Student: The target is a dinitrogenase iron-molybdenum cofactor biosynthesis domain-containing protein: MKIALGIKGSSVNNTHFGMSEKYRIYELENGMLNFIEERINDNFTQHKHSEVEDIMEILSDCNVWVAKSKGKKSKEVIMKSGYTPLIINSDSIQEAEKKIVKALDHR

The starting antibody Fv is: VH: EVQLVESGGGLVQPGGSLRLSCAASGFIFSVYNMNWVRQAPGKGLEWVGQIEDVLNGYTTHYAESVKGRFTISRDDSKNSLYLQMNSLKTEDTAVYYCARASDQGSYLIAYWGQGTTVTVSS VL: DIVMTQTPLSLSVTPGQPASISCKSSQSLVDSDGDNDFNWVLQKPGQSPQRLIYEASNRESGVPDRFSGSGSGTDFTLKISRVEAEDVGVYYCMQGYSLPTFGQGTKLEIK

Computed backbone of the complex, before any changes:
């Protein structure tokens, strides 16, 4: 299970998921959340339109997309495309990582 | 695809107890609020209660008509939702639906199970 | 509790003709994000309920474009531009602004 965490500046992204500057990619295995890589959102840096479809090009292999907030319409599109939006009410990356494990690890 | 399959319905006398189960598949169960909704014969839909997801502490909410008699629980490791019904009354006779919330923290309902029938009769 | 009032409660329509169902809530359903916490639900004969329209105006995947939802705040309308035999069933409005409540239902029949 791969998880993408939306980042803006040094914190969890608190706006539309497509307005993330980058994504931290994790893999959850046996109760352990392993950091894999960061992926740059080229749409953000190039001021391109960042619809859910554009983000799919970056995150198609990620089952769960994590941010502090998402618009309701964007969440419906994400879910219908086969991904799981996860809302985490934490600005801290470390707290978000703990909540991701709590939400998804049911060994 | 999202699937919700209820079981455990049956015939019970007034004052009796019954436990309903709902098996969930096709989505990450732990991150959605889960609901019970019922429909008495020939009547409309009535919300029974909700249990919130793991990040919201599994907080429960109940319709006034069932508060104190019904208990909602979930087991995220089994992708299962439960309804414990105690002190049953004839007016509890209904089809009971397992229902998934539209989104994290939402009171709106997006998906419904097939239902299981509870009959409370002497 | 938020009261949802549907009109009409029963509707008999000739195939190919339009149909309109109204739902009024006892208070505004616009949330802090500016969205209407309001759905239309269809229960076909012998079937479970299914979401038809979400957030007042958005069609569920697979719902024909002859169905349209409109309205905001307290007044909501579901329209079927050309009723077909497969559209028979009971239509419920529901709110999710607070703990869920449903309208009484509107039974749609073909005459």
């Amino acid at each position: 299970m791969k998880i993408a965490l939306g980042i803006k500046g040094s914190s969890v992204n608190n706006t539309h998921f497509g307005m993330s500057e980058k994504y931290r990619i994790y893999e959850l295995e046996n109760g352990m959340l392993n950091f894999i890589e960061e992926r740059i959102n080229d749409n953000f840096t190039q001021h391109k339109h960042s619809e859910v479809e554009d983000i799919m090009e970056i995150l198609s292999d990620c089952n769960v997309w994590v941010a502090k907030s998402k618009g309701k319409k964007s969440k419906e599109v994400i879910m219908k495309s086969g991904y799981t939006p996860l809302i985490i009410n934490s600005d801290s990356i470390q707290e978000a990582e703990k909540k991701i494990v709590k939400a998804l690890d049911h060994r | 695809e999202v699937q919700l399959v209820e079981s455990g319905g049956g015939l019970v006398q007034p004052g009796g107890s019954l436990r309903l189960s709902c098996a969930a598949s096709g989505f990450i169960f732990s991150v959605y609020n889960m609901n019970w909704v019922r429909q008495a014969p020939g009547k409309g839909l009535e919300w029974v209660g909700q249990i919130e997801d793991v990040l919201n502490g599994y907080t429960t909410h109940y319709a006034e008509s069932v508060k104190g008699r019904f208990t909602i629980s979930r087991d995220d490791s089994k992708n299962s939702l439960y309804l414990q019904m105690n002190s049953l009354k004839t007016e509890d006779t209904a089809v009971y639906y397992c229902a998934r919330a539209s989104d994290q923290g939402s009171y709106l309902i997006a998906y419904w199970g097939q239902g299981t029938t509870v009959t409370v009769s002497s | 509790d938020i009261v949802m009032t549907q009109t009409p409660l029963s509707l008999s329509v000739t195939p190919g003709q339009p149909a309109s169902i109204s739902c009024k809530s006892s208070q505004s359903l616009v949330d802090s994000d500016g969205d209407n916490d309001f759905n239309w639900v269809l229960q076909k004969p012998g079937q479970s309920p299914q979401r038809l329209i979400y957030e007042a105006s958005n069609r569920e995947s697979g719902v024909p474009d002859r169905f349209s939802g409109s309205g905001s705040g307290t007044d909501f309308t579901l329209k079927i531009s050309r009723v077909e035999a497969e559209d028979v069933g009971v239509y419920y409005c529901m709110q999710g602004y607070s703990l869920p409540t449903f309208g009484q239902g509107t039974k749609l029949e073909i005459k």

Tutor: Every structure and binding outcome here is computed by a model rather than measured.

Student: Numbering sequentially along the binder's heavy (HC) and light (LC) chains, how's binding affected by HC S30->F, HC D103->Y and LC E60->D?

Tutor: Very negatively, the model predicts, with no reliable pose. HC S30 normally hydrogen-bonds to target H106 and the A103 backbone, which phenylalanine's side chain cannot do. Tyrosine also cannot replace HC D103's salt bridge to target K75.

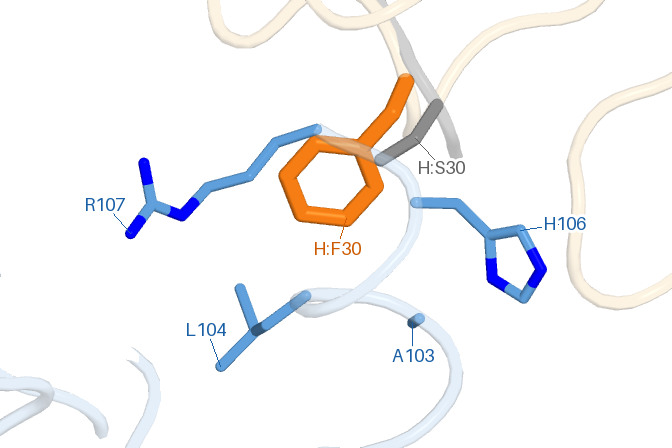
HC S30->F near target A103 and H106, with the old side chain gray, the new orange and target residues blue. Only one of the repeated predictions is pictured each time, with dashes for its possible hydrogen bonds; only those that persist from model to model count as bonds in the text.

Student: What is the expected outcome of HC V54->A and L55->S?

Tutor: Probably greatly diminished binding, with no dependable pose. Both original residues rest against target K102 and A103, and the leucine also reaches K99. Smaller side chains likely cover that helix poorly.

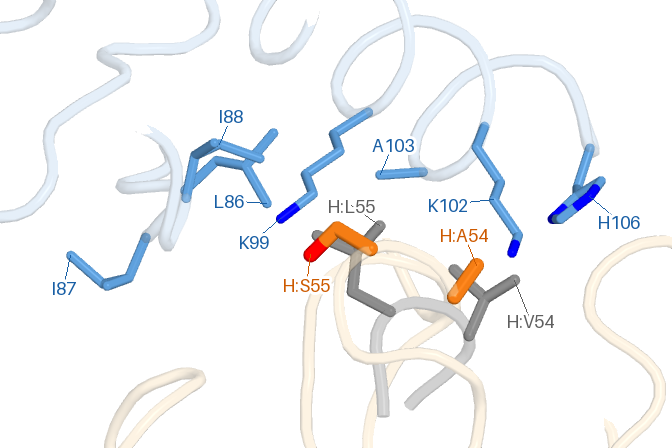
HC V54->A and L55->S near target K99, K102 and A103.

Student: Is the variant with HC D103->P and Q104->D stronger or weaker than the baseline?

Tutor: Stronger, as predicted, so it becomes the baseline. Proline trades the target K75 salt bridge for packing against M79 and P85. HC 104 leaves target I87 for K72. The nonpolar contact may help, but neither mutation is tested alone.

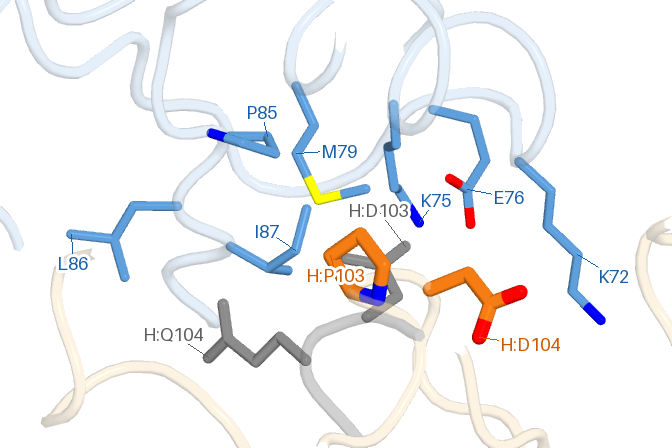
HC D103->P and Q104->D near target K72, M79, P85 and I87.

Student: Characterise the effect of HC L55->W, HC P103->E and LC S61->N.

Tutor: Very unfavourable: predicted binding suffers and the pose is uncertain. Tryptophan may crowd the target helix around K102, while glutamate brings charge to where proline meets the target's nonpolar M79 and P85.

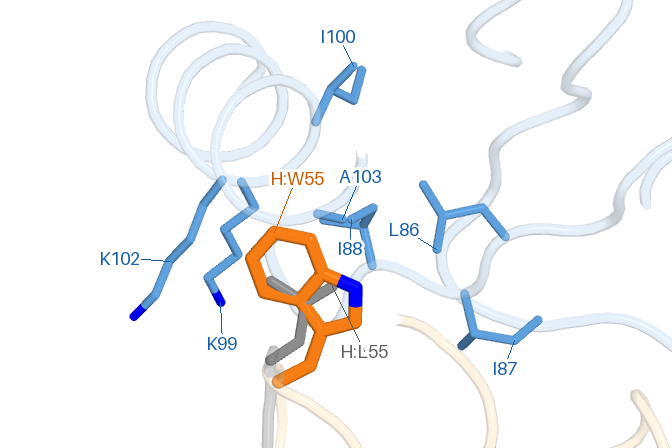
HC L55->W, overlaid on the earlier pose, near target K99, K102 and A103.

Student: Would HC Y32->V and P103->N disrupt binding?

Tutor: Yes, modelled binding weakens. Asparagine keeps contact with target M79 and hydrogen-bonds to the P85 backbone, but valine loses the tyrosine's contact with M79, perhaps because it is too short.

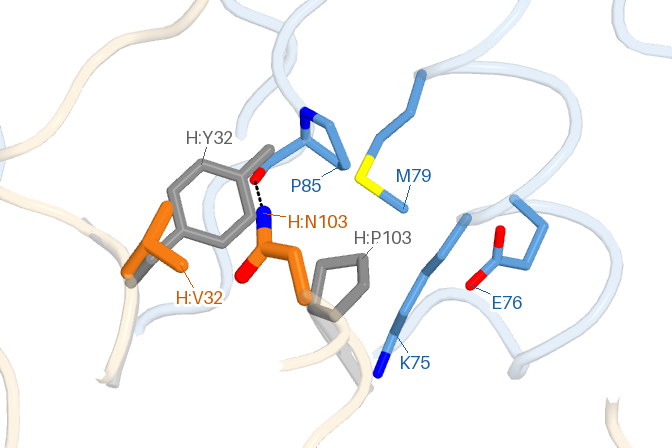
HC Y32->V and P103->N near target M79 and P85.

Student: How's binding affected by this round's HC V54->Q and LC N36->L?

Tutor: Negatively, in the prediction. Glutamine gains a hydrogen bond to target H106 but leaves A103, and HC I28 loses target L104. The new leucine only grazes target K72. Lost packing may outweigh the added bond.

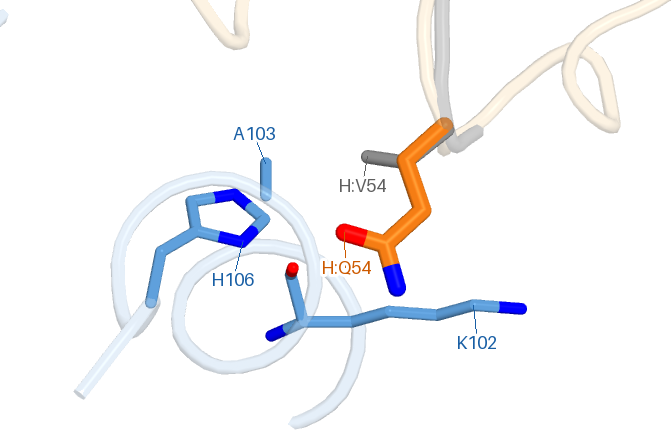
HC V54->Q near target K102, A103 and H106.

Student: What is the expected outcome of HC V31->Y and S106->E?

Tutor: Probably much weaker binding, without a convincing pose. HC V31 sits against target L86, where tyrosine may be too bulky. HC S106 only brushes target K72, though its mutation could also contribute.

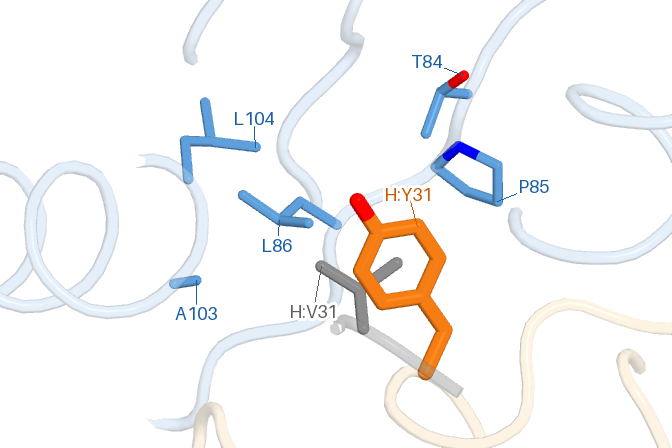
HC V31->Y near target L86, A103 and L104.

Student: Is the variant with HC V54->Q and L55->A stronger or weaker?

Tutor: Far weaker, by prediction, and not reliably placed. The earlier glutamine variant keeps HC L55 and suffers less, suggesting that leucine's packing along target K99, K102 and A103 matters.

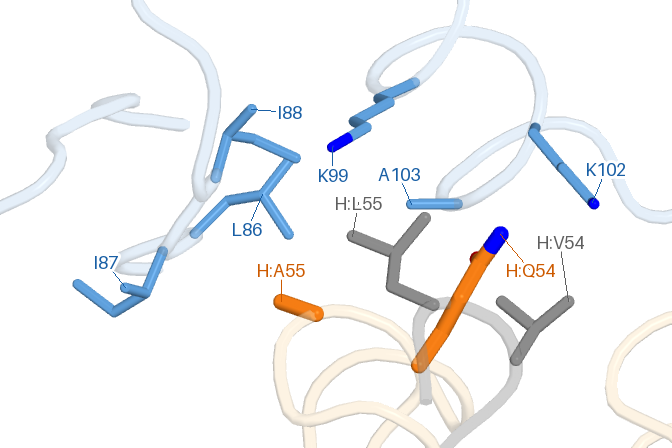
HC V54->Q and L55->A near target K99, K102 and A103.

Student: Characterise the effect of HC S102->I and LC N58->D.

Tutor: Favourable: computed binding improves, and both mutations join the baseline. Both positions previously skim the target. Now isoleucine lies against target K72 and M79, and aspartate forms a salt bridge with K73, plausibly adding both nonpolar burial and charge pairing. Nearby, HC P103's backbone hydrogen-bonds to target K75, and HC D104 shifts from target K72 to I87.

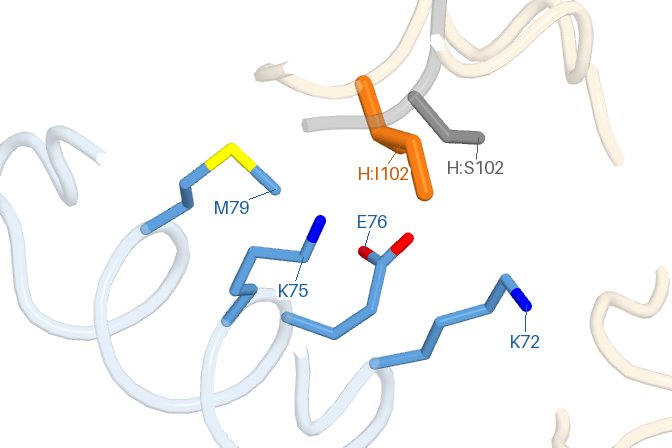
HC S102->I near target K72, E76 and M79.

Student: Would HC V31->S and LC D31->T disrupt binding?

Tutor: Yes, severely in the model, leaving no trustworthy pose. Serine offers less nonpolar surface to target L86, and threonine lacks the charge for the salt bridge to target K72. Either could be responsible.

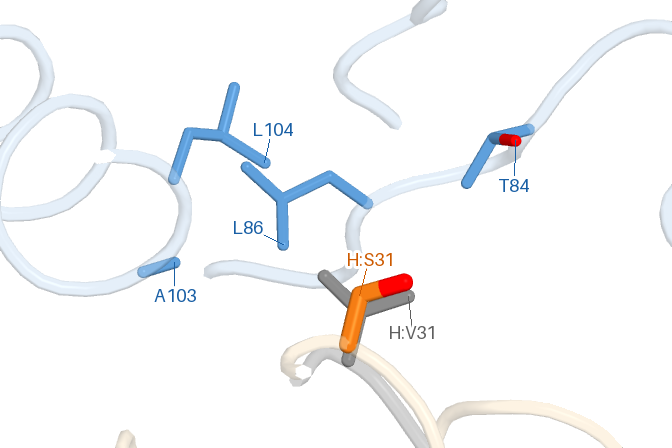
HC V31->S near target T84 and L86.

Student: How's binding affected by HC V54->I, I102->S and D104->S?

Tutor: Negatively, the model says. HC 54 keeps its contacts. HC 102 swaps packing against target K72 and M79 for a hydrogen bond to E76. HC 104 gives up a salt bridge to target K70 and contact with I87 for a bond to the P85 backbone. The new bonds apparently don't compensate.

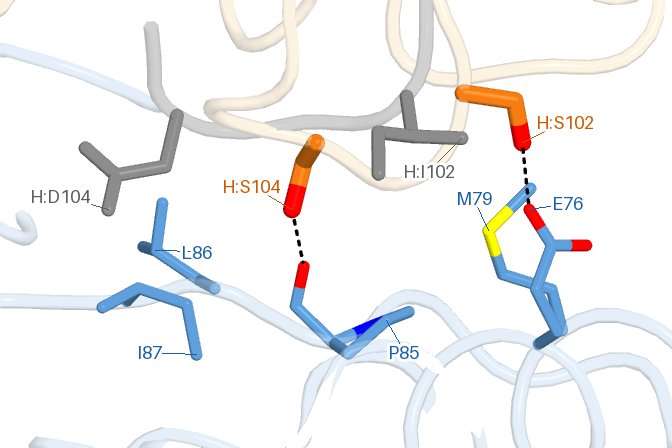
HC I102->S and D104->S near target E76, M79, P85 and I87, with the old binder overlaid on the new pose.

Student: What is the expected outcome of HC L55->Q and LC D58->Q?

Tutor: Probably diminished binding. HC Q55 hydrogen-bonds to the target K99 backbone but keeps leucine's packing only at A103, and LC Q58 loses the salt bridge to target K73. Both losses may count.

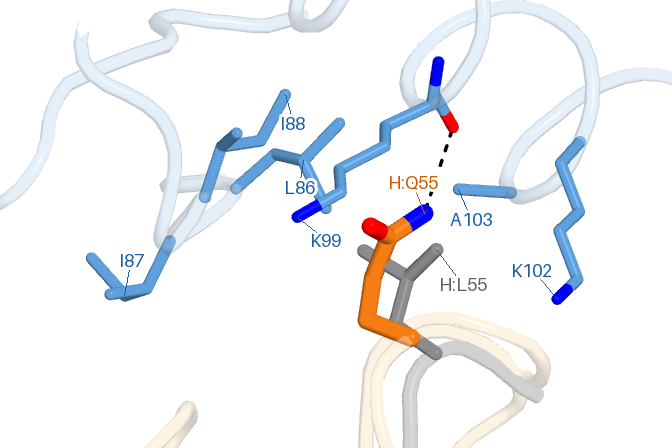
HC L55->Q near target K99, K102 and A103.

Student: Is the variant with HC I28->V and LC E60->Y stronger or weaker?

Tutor: Much weaker, as modelled. Valine keeps target T84 but loses M1, and tyrosine drops a glancing contact with target K80. HC Y32 and I102 also lose target M79, and the isoleucine loses K72. The small local changes don't readily explain these wider losses.

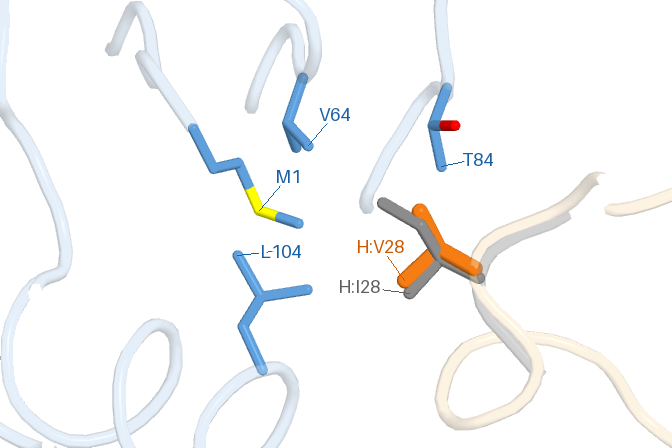
HC I28->V near target M1 and T84.

Student: Characterise the effect of HC L55->T and LC D33->R.

Tutor: Strongly unfavourable in the prediction, with no settled pose. Threonine has less reach than leucine along the target helix, and arginine puts positive charge near target K70, which may repel it.

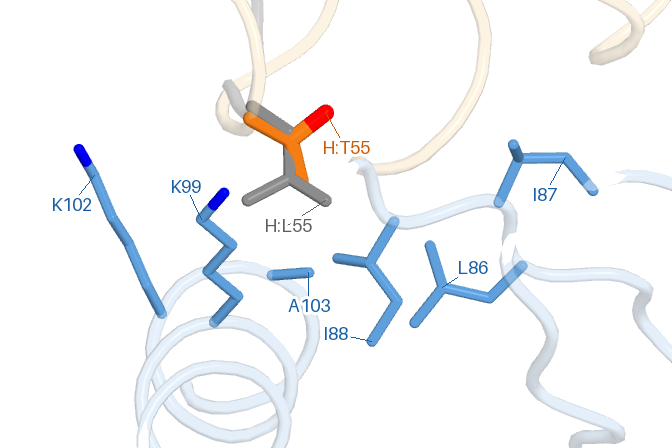
HC L55->T near target K99, K102 and A103.

Student: Would HC V54->L and L55->E disrupt binding?

Tutor: Yes, predicted binding drops. Glutamate gains a salt bridge to target K99 and a hydrogen bond to the N89 backbone, yet both positions lose target A103. Covering that alanine may matter more.

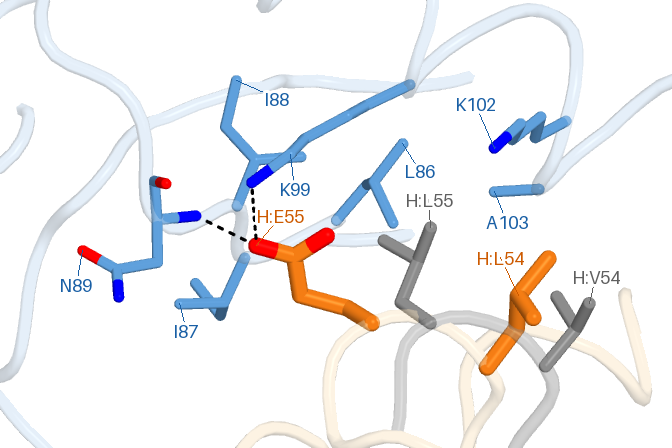
HC V54->L and L55->E near target N89, K99 and A103.

Student: How's binding affected by this round's HC Y32->S and LC E60->K?

Tutor: Very negatively, as computed, and the pose is unresolved. Serine removes the ring lying against target M79, while lysine reverses a charge near target K80. Their effects can't be separated.

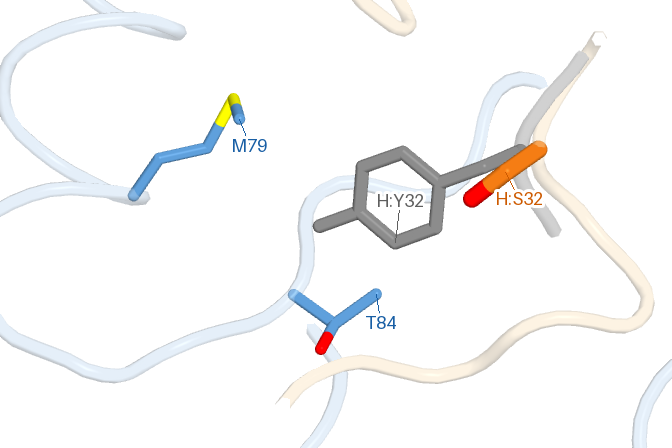
HC Y32->S near target M79 and T84.

Student: What is the expected outcome of HC Y32->F, HC D104->Q and LC D31->S?

Tutor: Probably improved binding, making this the baseline. Phenylalanine retains target M79, and glutamine retains I87 without the K70 salt bridge. LC 31 switches from a salt bridge to a hydrogen bond with target K72, while LC D33 takes over the charge pairing. HC I102 loses target M79, so the contacts don't clearly explain the gain.

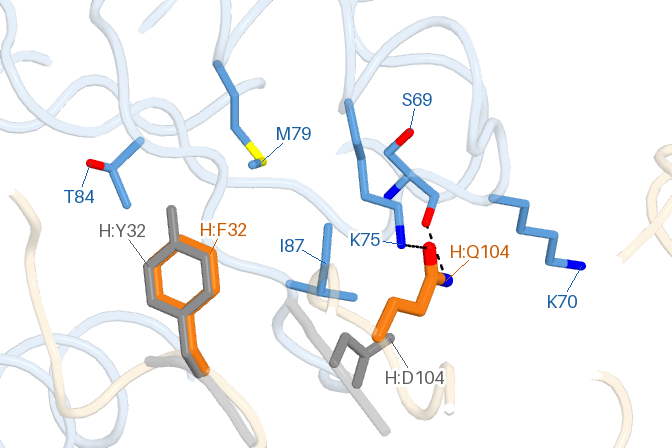
HC Y32->F and D104->Q near target K70, M79 and I87.

Student: Is the variant with HC V31->L and LC D33->N stronger or weaker?

Tutor: Weaker, the model predicts. Leucine keeps target L86 and adds A103 and L104, but target K72 loses its salt bridge with LC 33 and hydrogen bond with LC S31. Those losses may outweigh the extra packing.

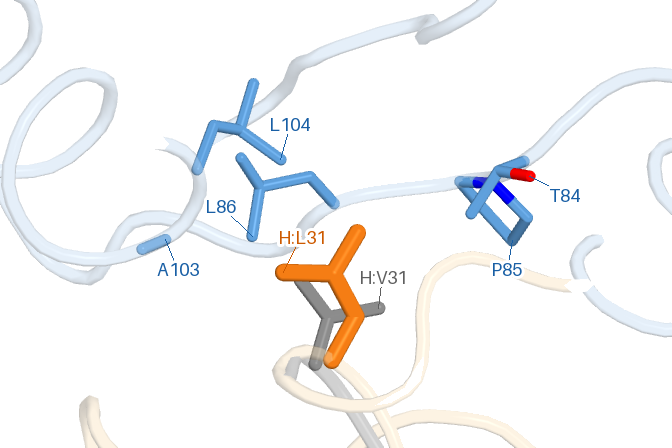
HC V31->L near target L86, A103 and L104.

Student: Which design is best overall?

Tutor: The one carrying HC Y32->F, S102->I and D103->P with LC D31->S and N58->D, and with HC 104 back at glutamine. It is predicted to bind far better than the start: VH: EVQLVESGGGLVQPGGSLRLSCAASGFIFSVFNMNWVRQAPGKGLEWVGQIEDVLNGYTTHYAESVKGRFTISRDDSKNSLYLQMNSLKTEDTAVYYCARAIPQGSYLIAYWGQGTTVTVSS VL: DIVMTQTPLSLSVTPGQPASISCKSSQSLVSSDGDNDFNWVLQKPGQSPQRLIYEASDRESGVPDRFSGSGSGTDFTLKISRVEAEDVGVYYCMQGYSLPTFGQGTKLEIK

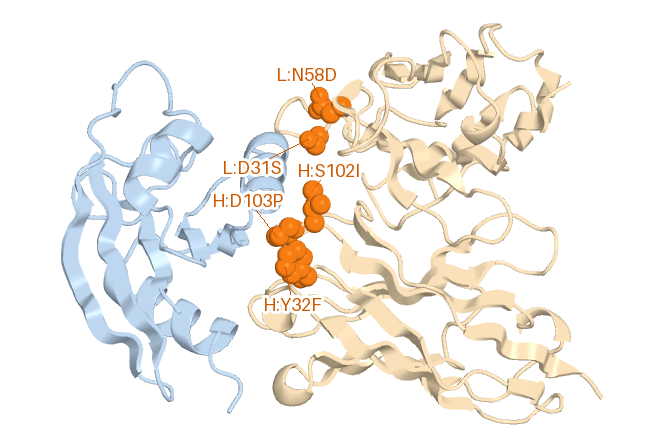
The final complex, with the target pale blue, the binder pale orange and side chains differing from the start as orange spheres.

Student: What does this target want from a binder?

Tutor: Since mutations come in groups, individual preferences are inferences. The predictions favor aliphatic packing: HC I28 against target M1 and T84, HC V31 against target L86, and HC V54 and L55 over target K102 and A103. Around target M79 and K72, they favor an aromatic ring at HC 32, isoleucine at HC 102 and proline at HC 103. Small, polar HC S30 supplies hydrogen bonds, and HC Q104 rests against target I87.

They also favor complementary charges, with LC D33 and D37 at target K72, LC D58 at target K73, and LC R51 at target E76. They argue against shrinking HC 32, putting small, polar or very bulky residues at HC 31 or 55, adding positive charge near the target's lysines, and trading nonpolar packing for hydrogen bonds.